Biochemist: The target is a DUF3658 domain-containing protein from Gammaproteobacteria.

Target sequence: MDQSGRNDTMTIDSDEDRLPDAEELKLIAALSEARIRAIAAALLAAASADWRKLAFLVAHAMTGPARARGIPDVYYAERVHQLIAKGVLEARGNLSRMRYCKVRLSEQLRSSRIQT

Starting minibinder: MSIEELVEHFFILFVSMGMSESRAEKVAREIGELAKNAKDFKEFLRAAKEYLRTVVKLSKEDIREVLRLALYLLSEIVDDPKAEEYFREVLAE

Computed backbone of the complex, before any changes:
């Protein structure tokens, strides 16, 4: 009931990833700038020139030093969406489903320093 | 992703969840063995859930997070459209 009738009325491919709950939103709001940057850096570090599932980047960041206790996987996915919006990563597939979206370093980055 | 890399990721995860390093190493190594010995992904999830529940005695919520991260870390290997369904089924048991 509660989330029906929003974006998930679209039954094109699948349901969207969940949203953070109220407790998680409080923890997200408390994240320091330094932690947010560490998370973004860890996500970027998990990407490569090859296509890789968005969910893999998320889990890589969540099981490494950048992990922020209590912060949900969907927050990390949103950070990947921001990297895509900035042109740092390219994406294909369903951005609303992190297991069904793939990312790679943008063409600009693949052709410069981090290709090899 | 190798089994050794999987074990390292889980080691870091378990330490972050409050386990001592010695306990986290033991638990992560056991998860790695379960992954190595499982016949398929669903059987891995069942074995890991049972181990985490009965031996490690994690909460239901923590088990869910551990298995979700396992699903994501193994995404490149487990290219099975039913993998998320298996995850939900195992967690519902």
């Amino acid at each position: 009931m509660d989330q029906s009738g929003r974006n998930d009325t679209m039954t094109i491919d699948s349901d969207e990833d969940r949203l953070p709950d109220a407790e998680e939103l409080k923890l997200i709001a408390a994240l320091s700038e330094a932690r947010i940057r560490a998370i973004a850096a860890a996500l970027l570090a998990a990407a490569s020139a090859d296509w890789r599932k968005l969910a893999f980047l998320v889990a890589h960041a969540m099981t490494g030093p950048a992990r922020a206790r209590g912060i949900p996987d969907v927050y990390y996915a949103e950070r990947v969406h921001q990297l895509i919006a900035k042109g740092v990563l390219e994406a294909r597939g369903n951005l609303s489903r992190m297991r069904y979206c793939k990312v790679r370093l943008s063409e600009q980055l693949r052709s410069s320093r981090i290709q090899t | 992703m190798s089994i050794e890399e999987l074990v390292e990721h889980f080691f870091i995860l378990f330490v972050s969840m409050g386990m001592s390093e010695s306990r986290a190493e033991k638990v992560a190594r056991e998860i790695g063995e379960l992954a190595k010995n499982a016949k398929d992904f669903k059987e891995f999830l069942r074995a890991a859930k049972e181990y985490l529940r009965t031996v490690v005695k994690l909460s239901k919520e923590d088990i869910r997070e551990v298995l979700r991260l396992a699903l994501y870390l193994l995404s490149e290997i487990v290219d099975d459209p039913k993998a998320e369904e298996y995850f939900r089924e195992v967690l519902a048991e």

All structures and binding effects here are predictions from computer models, not measurements.

What does Y72H+S75A+E76A do in the binder's fourth helix?

Structural biologist: Tyr72 sits against the target's Ala55, Ala59, Met98 and Arg99 and hydrogen-bonds to its Asp73. Ser75 and Glu76 hydrogen-bond to target Lys53, and Glu76 also touches Arg52. The variant is predicted to weaken binding greatly. His72 loses Asp73 and Met98, Ala75 only grazes Lys53, and Ala76 makes no lasting contact. Losing these polar anchors together probably explains it.

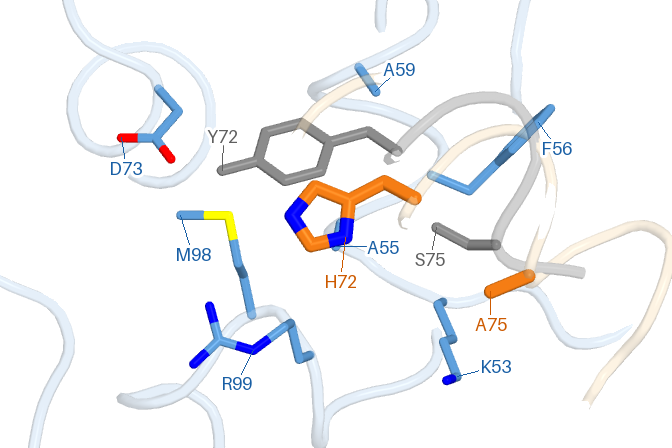
Y72H and S75A near target Lys53, Asp73 and Met98, with old side chains gray, new ones orange and target residues blue. Dashes in these pictures mark polar contacts in a single prediction; only those that persist from model to model count as bonds in the text.

Biochemist: And L71Y, in the same helix?

Structural biologist: Leu71 rests against target Arg99. The substitution is predicted to be neutral. Tyrosine makes the same contact, so the ring apparently adds nothing, and the starting design remains the baseline.

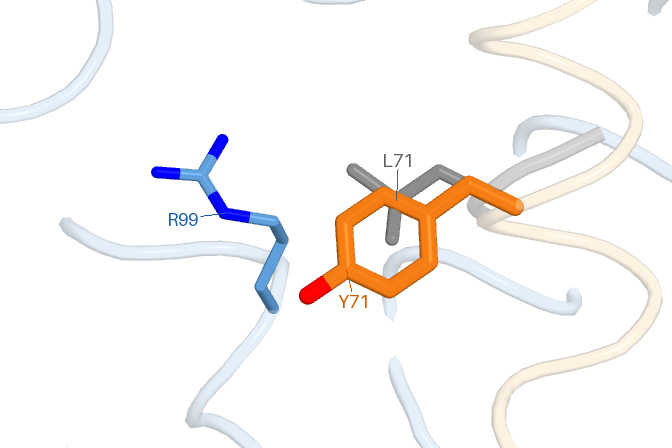
L71Y beside target Arg99.

Biochemist: What about S16Q+E65L+L73E?

Structural biologist: Ser16, in the first helix, hydrogen-bonds to target Arg67, and Glu65, in the fourth, forms a salt bridge with it. Binder Leu73 lies on target Ala59. The variant is predicted to be severely damaging. No reliable bound arrangement emerges, so I can only infer that disturbing Arg67's partners or putting a charge against a nonpolar patch is costly.

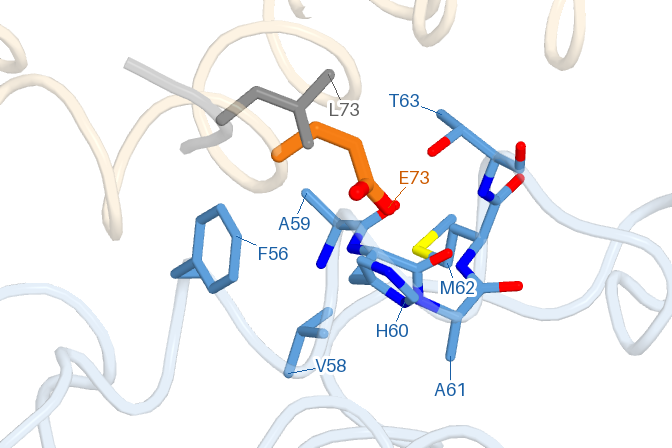
L73E near target Phe56 and Ala59, with the variant laid onto the earlier design's pose.

Biochemist: How does I12V+E65Y+D80A fare?

Structural biologist: Ile12, in the first helix, contacts target Thr63 and Gly64, Glu65 pairs with Arg67, and Asp80, in a loop, brushes target Arg99. The modelled interaction gets much weaker, again with no trustworthy placement of the binder. Both this variant and the previous one remove Glu65, which makes its salt bridge a suspect, though neither isolates it.

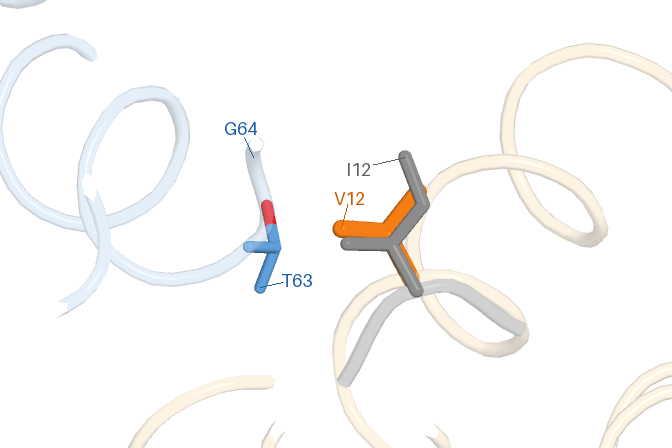
I12V near target Thr63 and Gly64, with the variant laid onto the earlier design's pose.

Biochemist: And I12K alone?

Structural biologist: That replaces the same isoleucine over target Thr63 and Gly64. It is predicted to be advantageous, and becomes the baseline. Lys12 only skims Thr63, so the contacts don't explain the gain, but close hydrophobic packing here seems dispensable.

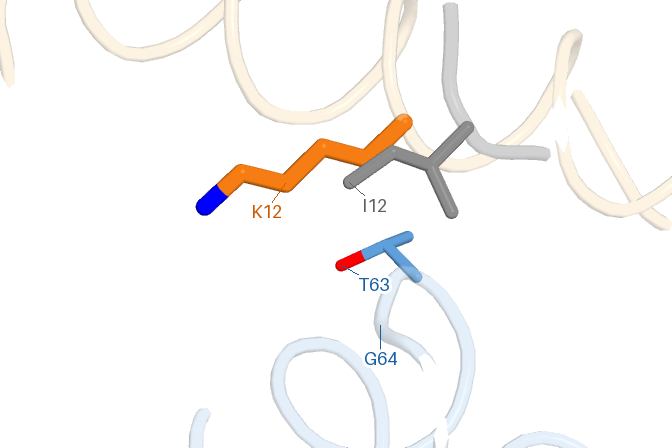
I12K beside target Thr63 and Gly64.

Biochemist: What happens with S16R+Y72H+S75A?

Structural biologist: In this baseline, Ser16 hydrogen-bonds to target Arg67 and has a backbone hydrogen bond with Arg69. Tyr72 occupies its site by target Asp73, and Ser75 touches Lys53. The variant is predicted to strengthen binding, and all three substitutions carry forward. Arg16 lies along the target's Gly64 and Pro65, His72 keeps the Asp73 hydrogen bond, and Ala75 stays against Lys53. Binder Leu71 also gains a backbone hydrogen bond with Arg99.

Y72H and S75A were in the first variant too, so their effect evidently depends on context. Here Glu76 is retained and Lys12 and Arg16 are present, and no single substitution can take the credit.

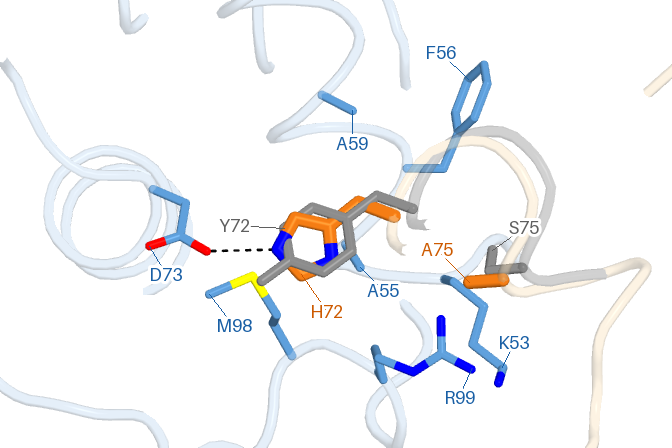
Y72H and S75A among target Lys53, Ala55, Asp73, Met98 and Arg99.

Biochemist: What of E61K+R64E+E76A, all in the fourth helix?

Structural biologist: Glu61 and Arg64 have no persistent target contact, while Glu76 touches the target's Arg52 and Lys53 and hydrogen-bonds to the Lys53 backbone. The variant is predicted to be tolerated, and the baseline stays. Ala76 gives up those contacts and Lys61 just reaches target Glu23. Binder Glu84 gains a salt bridge to Arg99, which may compensate.

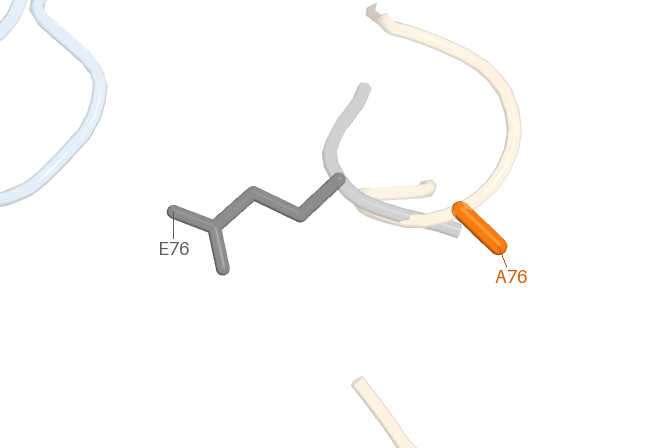
E76A, with the old binder laid onto the new pose and no target residue close enough to draw.

Biochemist: And E84L?

Structural biologist: Glu84, in the fifth helix, forms a salt bridge with target Arg97 and touches Arg99, though it also lies near the like-charged Asp17. The substitution is predicted to be strongly deleterious. Leu84 merely brushes target Asp15, and binder His72 loses packing against Asp73 and Arg99. The carboxylate probably secures this end of the binder to the arginine-bearing loop, outweighing any repulsion from Asp17.

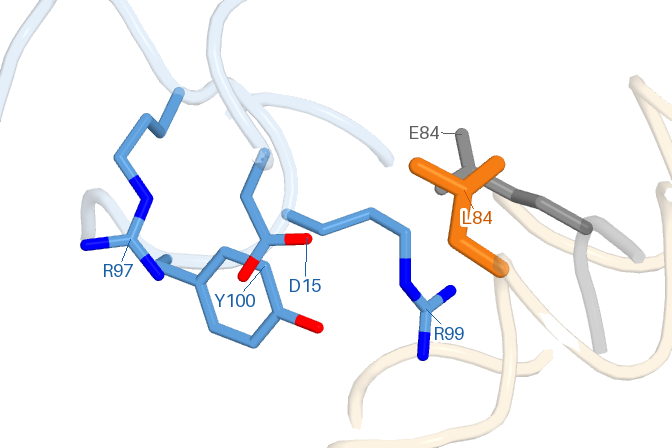
E84L near target Asp15, Arg97 and Arg99.

Biochemist: What does H9Y do in the first helix?

Structural biologist: His9 contacts target Phe56 and Thr63 and hydrogen-bonds to His60. The modelled interaction is essentially unchanged, so the baseline keeps histidine. Tyr9 lies against the same residues without the hydrogen bond, and nearby contacts reshuffle. Either ring seems able to cover this stretch of target helix.

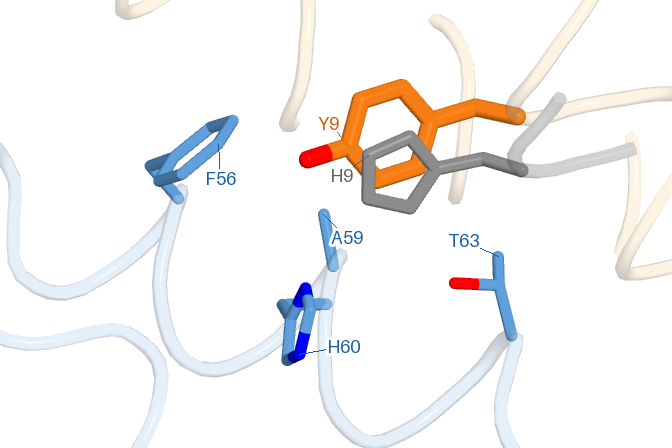
H9Y against target Phe56, His60 and Thr63.

Biochemist: And combined, as H9Y+E61K+E76A?

Structural biologist: His9 starts on that same patch, Glu61 has no regular partner, and Glu76 engages target Arg52 and Lys53. This variant is predicted to weaken binding. Tyr9 does hydrogen-bond to His60 here, but Ala76 contacts nothing consistently and binder Ala75 also loses Lys53. A looser hold on that target loop, without the extra Glu84 salt bridge seen earlier, is a plausible cause.

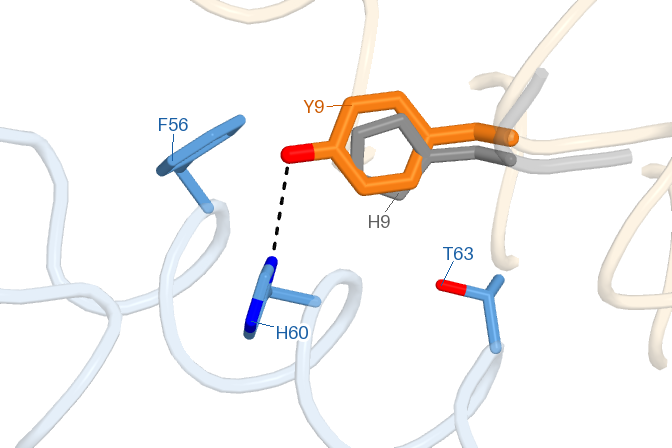
H9Y beside target Phe56, His60 and Thr63.

Biochemist: What about F11Y?

Structural biologist: Phe11 is in the first helix and has no stable contact with the target. The substitution is predicted to be neutral and is not kept. Tyr11 makes none either, so its hydroxyl seems to offer the interface nothing.

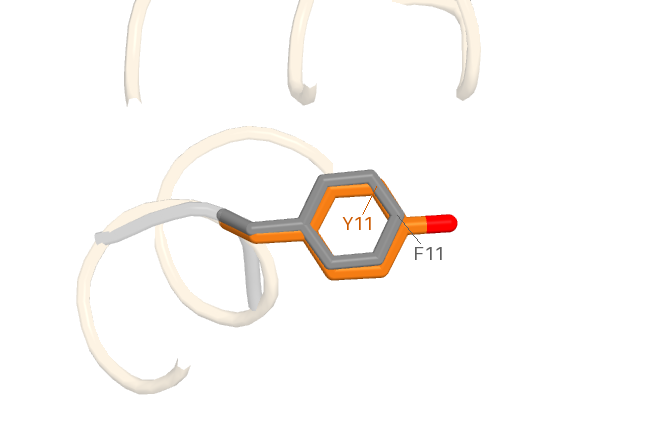
F11Y, with no target residue close enough to draw.

Biochemist: How does L13F+R16E+E84Y compare?

Structural biologist: Leu13, in the first helix, touches target Thr63 and Arg67, with a hydrogen bond between its backbone and that of Thr63. Arg16 covers Gly64 and Pro65, and Glu84 pairs with Arg97. The modelled interaction gets far weaker. Phe13 retains only Arg67, Glu16 only Gly64, and Tyr84 lies against target Asp15 instead. Losing the Arg97 salt bridge could suffice, judging from E84L, so the other substitutions are hard to assess.

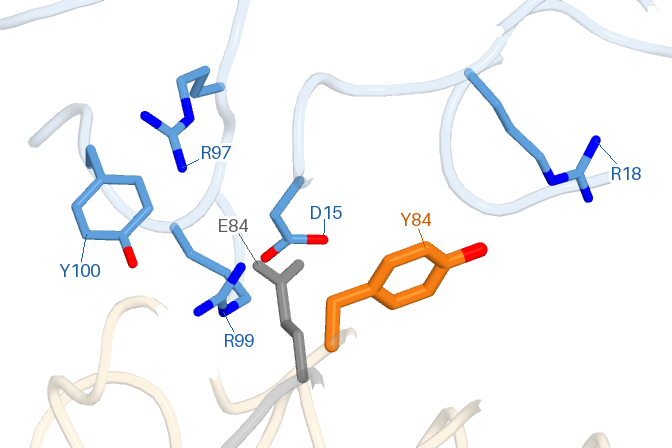
E84Y near target Asp15, Arg97 and Arg99.

Biochemist: And E65Y+H72Y+V78W?

Structural biologist: Glu65 pairs with target Arg67, His72 hydrogen-bonds to Asp73, and Val78, in the loop after the fourth helix, has a backbone hydrogen bond with Arg99. The variant is predicted to be very damaging. Tyr72 reproduces the histidine's contacts. Tyr65 touches Met62 and hydrogen-bonds to Arg67 but cannot pair charges with it, while Trp78 and binder Leu71 both lose their backbone bonds to Arg99. I therefore suspect positions 65 and 78 more than 72.

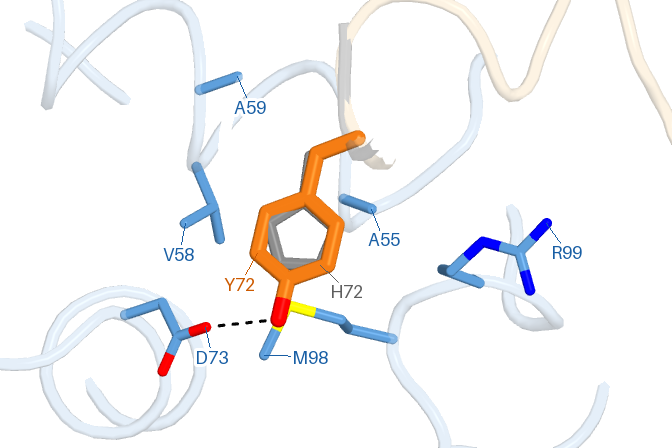
H72Y among target Ala55, Asp73, Met98 and Arg99.

Biochemist: What does H72K do?

Structural biologist: His72 nestles among the target's Ala55, Met98 and Arg99 while bonding to Asp73. Lysine is predicted to weaken binding sharply, and the models settle on no dependable complex. Although it could in principle pair with Asp73, the site probably prefers a flat, polar ring to a flexible positive side chain next to Arg99.

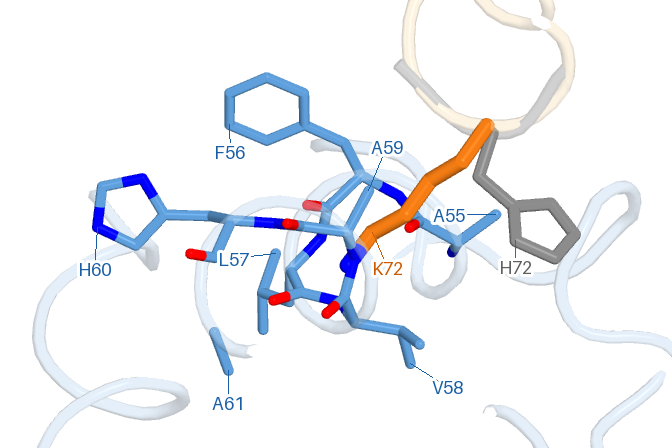
H72K near target Ala55 and Ala59, with the variant laid onto the earlier design's pose.

Biochemist: And E50N?

Structural biologist: Glu50, in the third helix, does not engage the target. The substitution is predicted to be tolerated, without displacing the baseline. Asn50 also stays clear, and a new salt bridge between binder Glu76 and target Arg52 brings no evident gain.

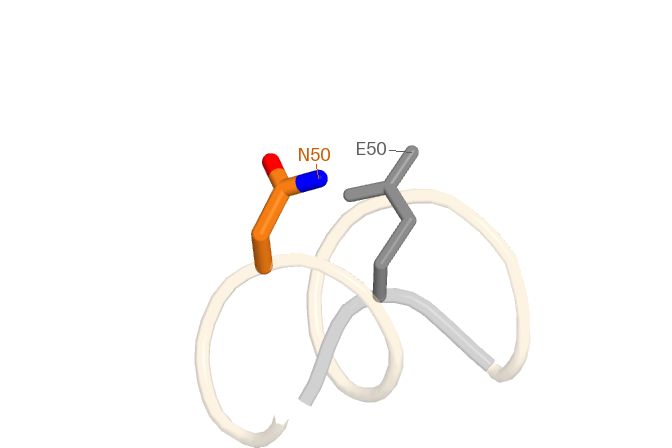
E50N, with no target residue close enough to draw.

Biochemist: What about L34F+A47L+E84L?

Structural biologist: Leu34 and Ala47, in the second and third helices, have no regular target contacts, while Glu84 holds target Arg97. The variant is predicted to be highly deleterious. Phe34 and Leu47 remain off the interface, and Leu84 only grazes target Ser14. As with E84L alone, the missing salt bridge is the likely reason.

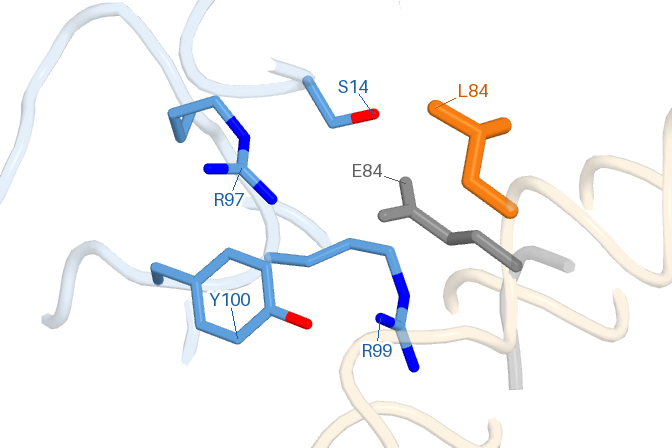
E84L near target Ser14, Arg97 and Arg99.

Biochemist: Which design comes out best overall?

Structural biologist: The one carrying I12K+S16R+Y72H+S75A. It is predicted to bind much more strongly than the starting design, with a confidently modelled interface.

Final sequence: MSIEELVEHFFKLFVRMGMSESRAEKVAREIGELAKNAKDFKEFLRAAKEYLRTVVKLSKEDIREVLRLALHLLAEIVDDPKAEEYFREVLAE

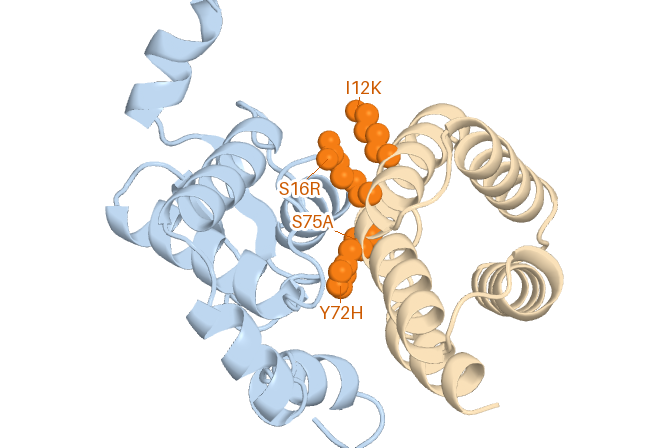
The whole final complex, with the target pale blue, the binder pale orange and side chains that differ from the start as orange spheres.

Biochemist: So what does this target want from a binder?

Structural biologist: The predictions favor acidic residues facing its basic loops. Binder Glu84 against Arg97 is the clearest case. Glu65 against Arg67 is supported only by combined substitutions, Glu76 by Arg52 and Lys53 seems to matter in some contexts, and Asp79 pairs with Lys53 but is never varied.

In the center, they favor a polar ring at binder position 72, histidine or tyrosine, that hydrogen-bonds to target Asp73. Binder leucines 13, 69 and 73 cover the target helix from Phe56 to Thr63, with histidine or tyrosine at position 9 alongside. Lysine is preferred to isoleucine at 12, and Arg16 and Ala75 are favored as part of a set with His72.

They argue against lysine at 72 and nonpolar replacements for Glu84. More tentatively, they also disfavor removing the charge at 65, adding one at binder position 73, or placing a bulky residue at 78, where the backbone bonds to target Arg99.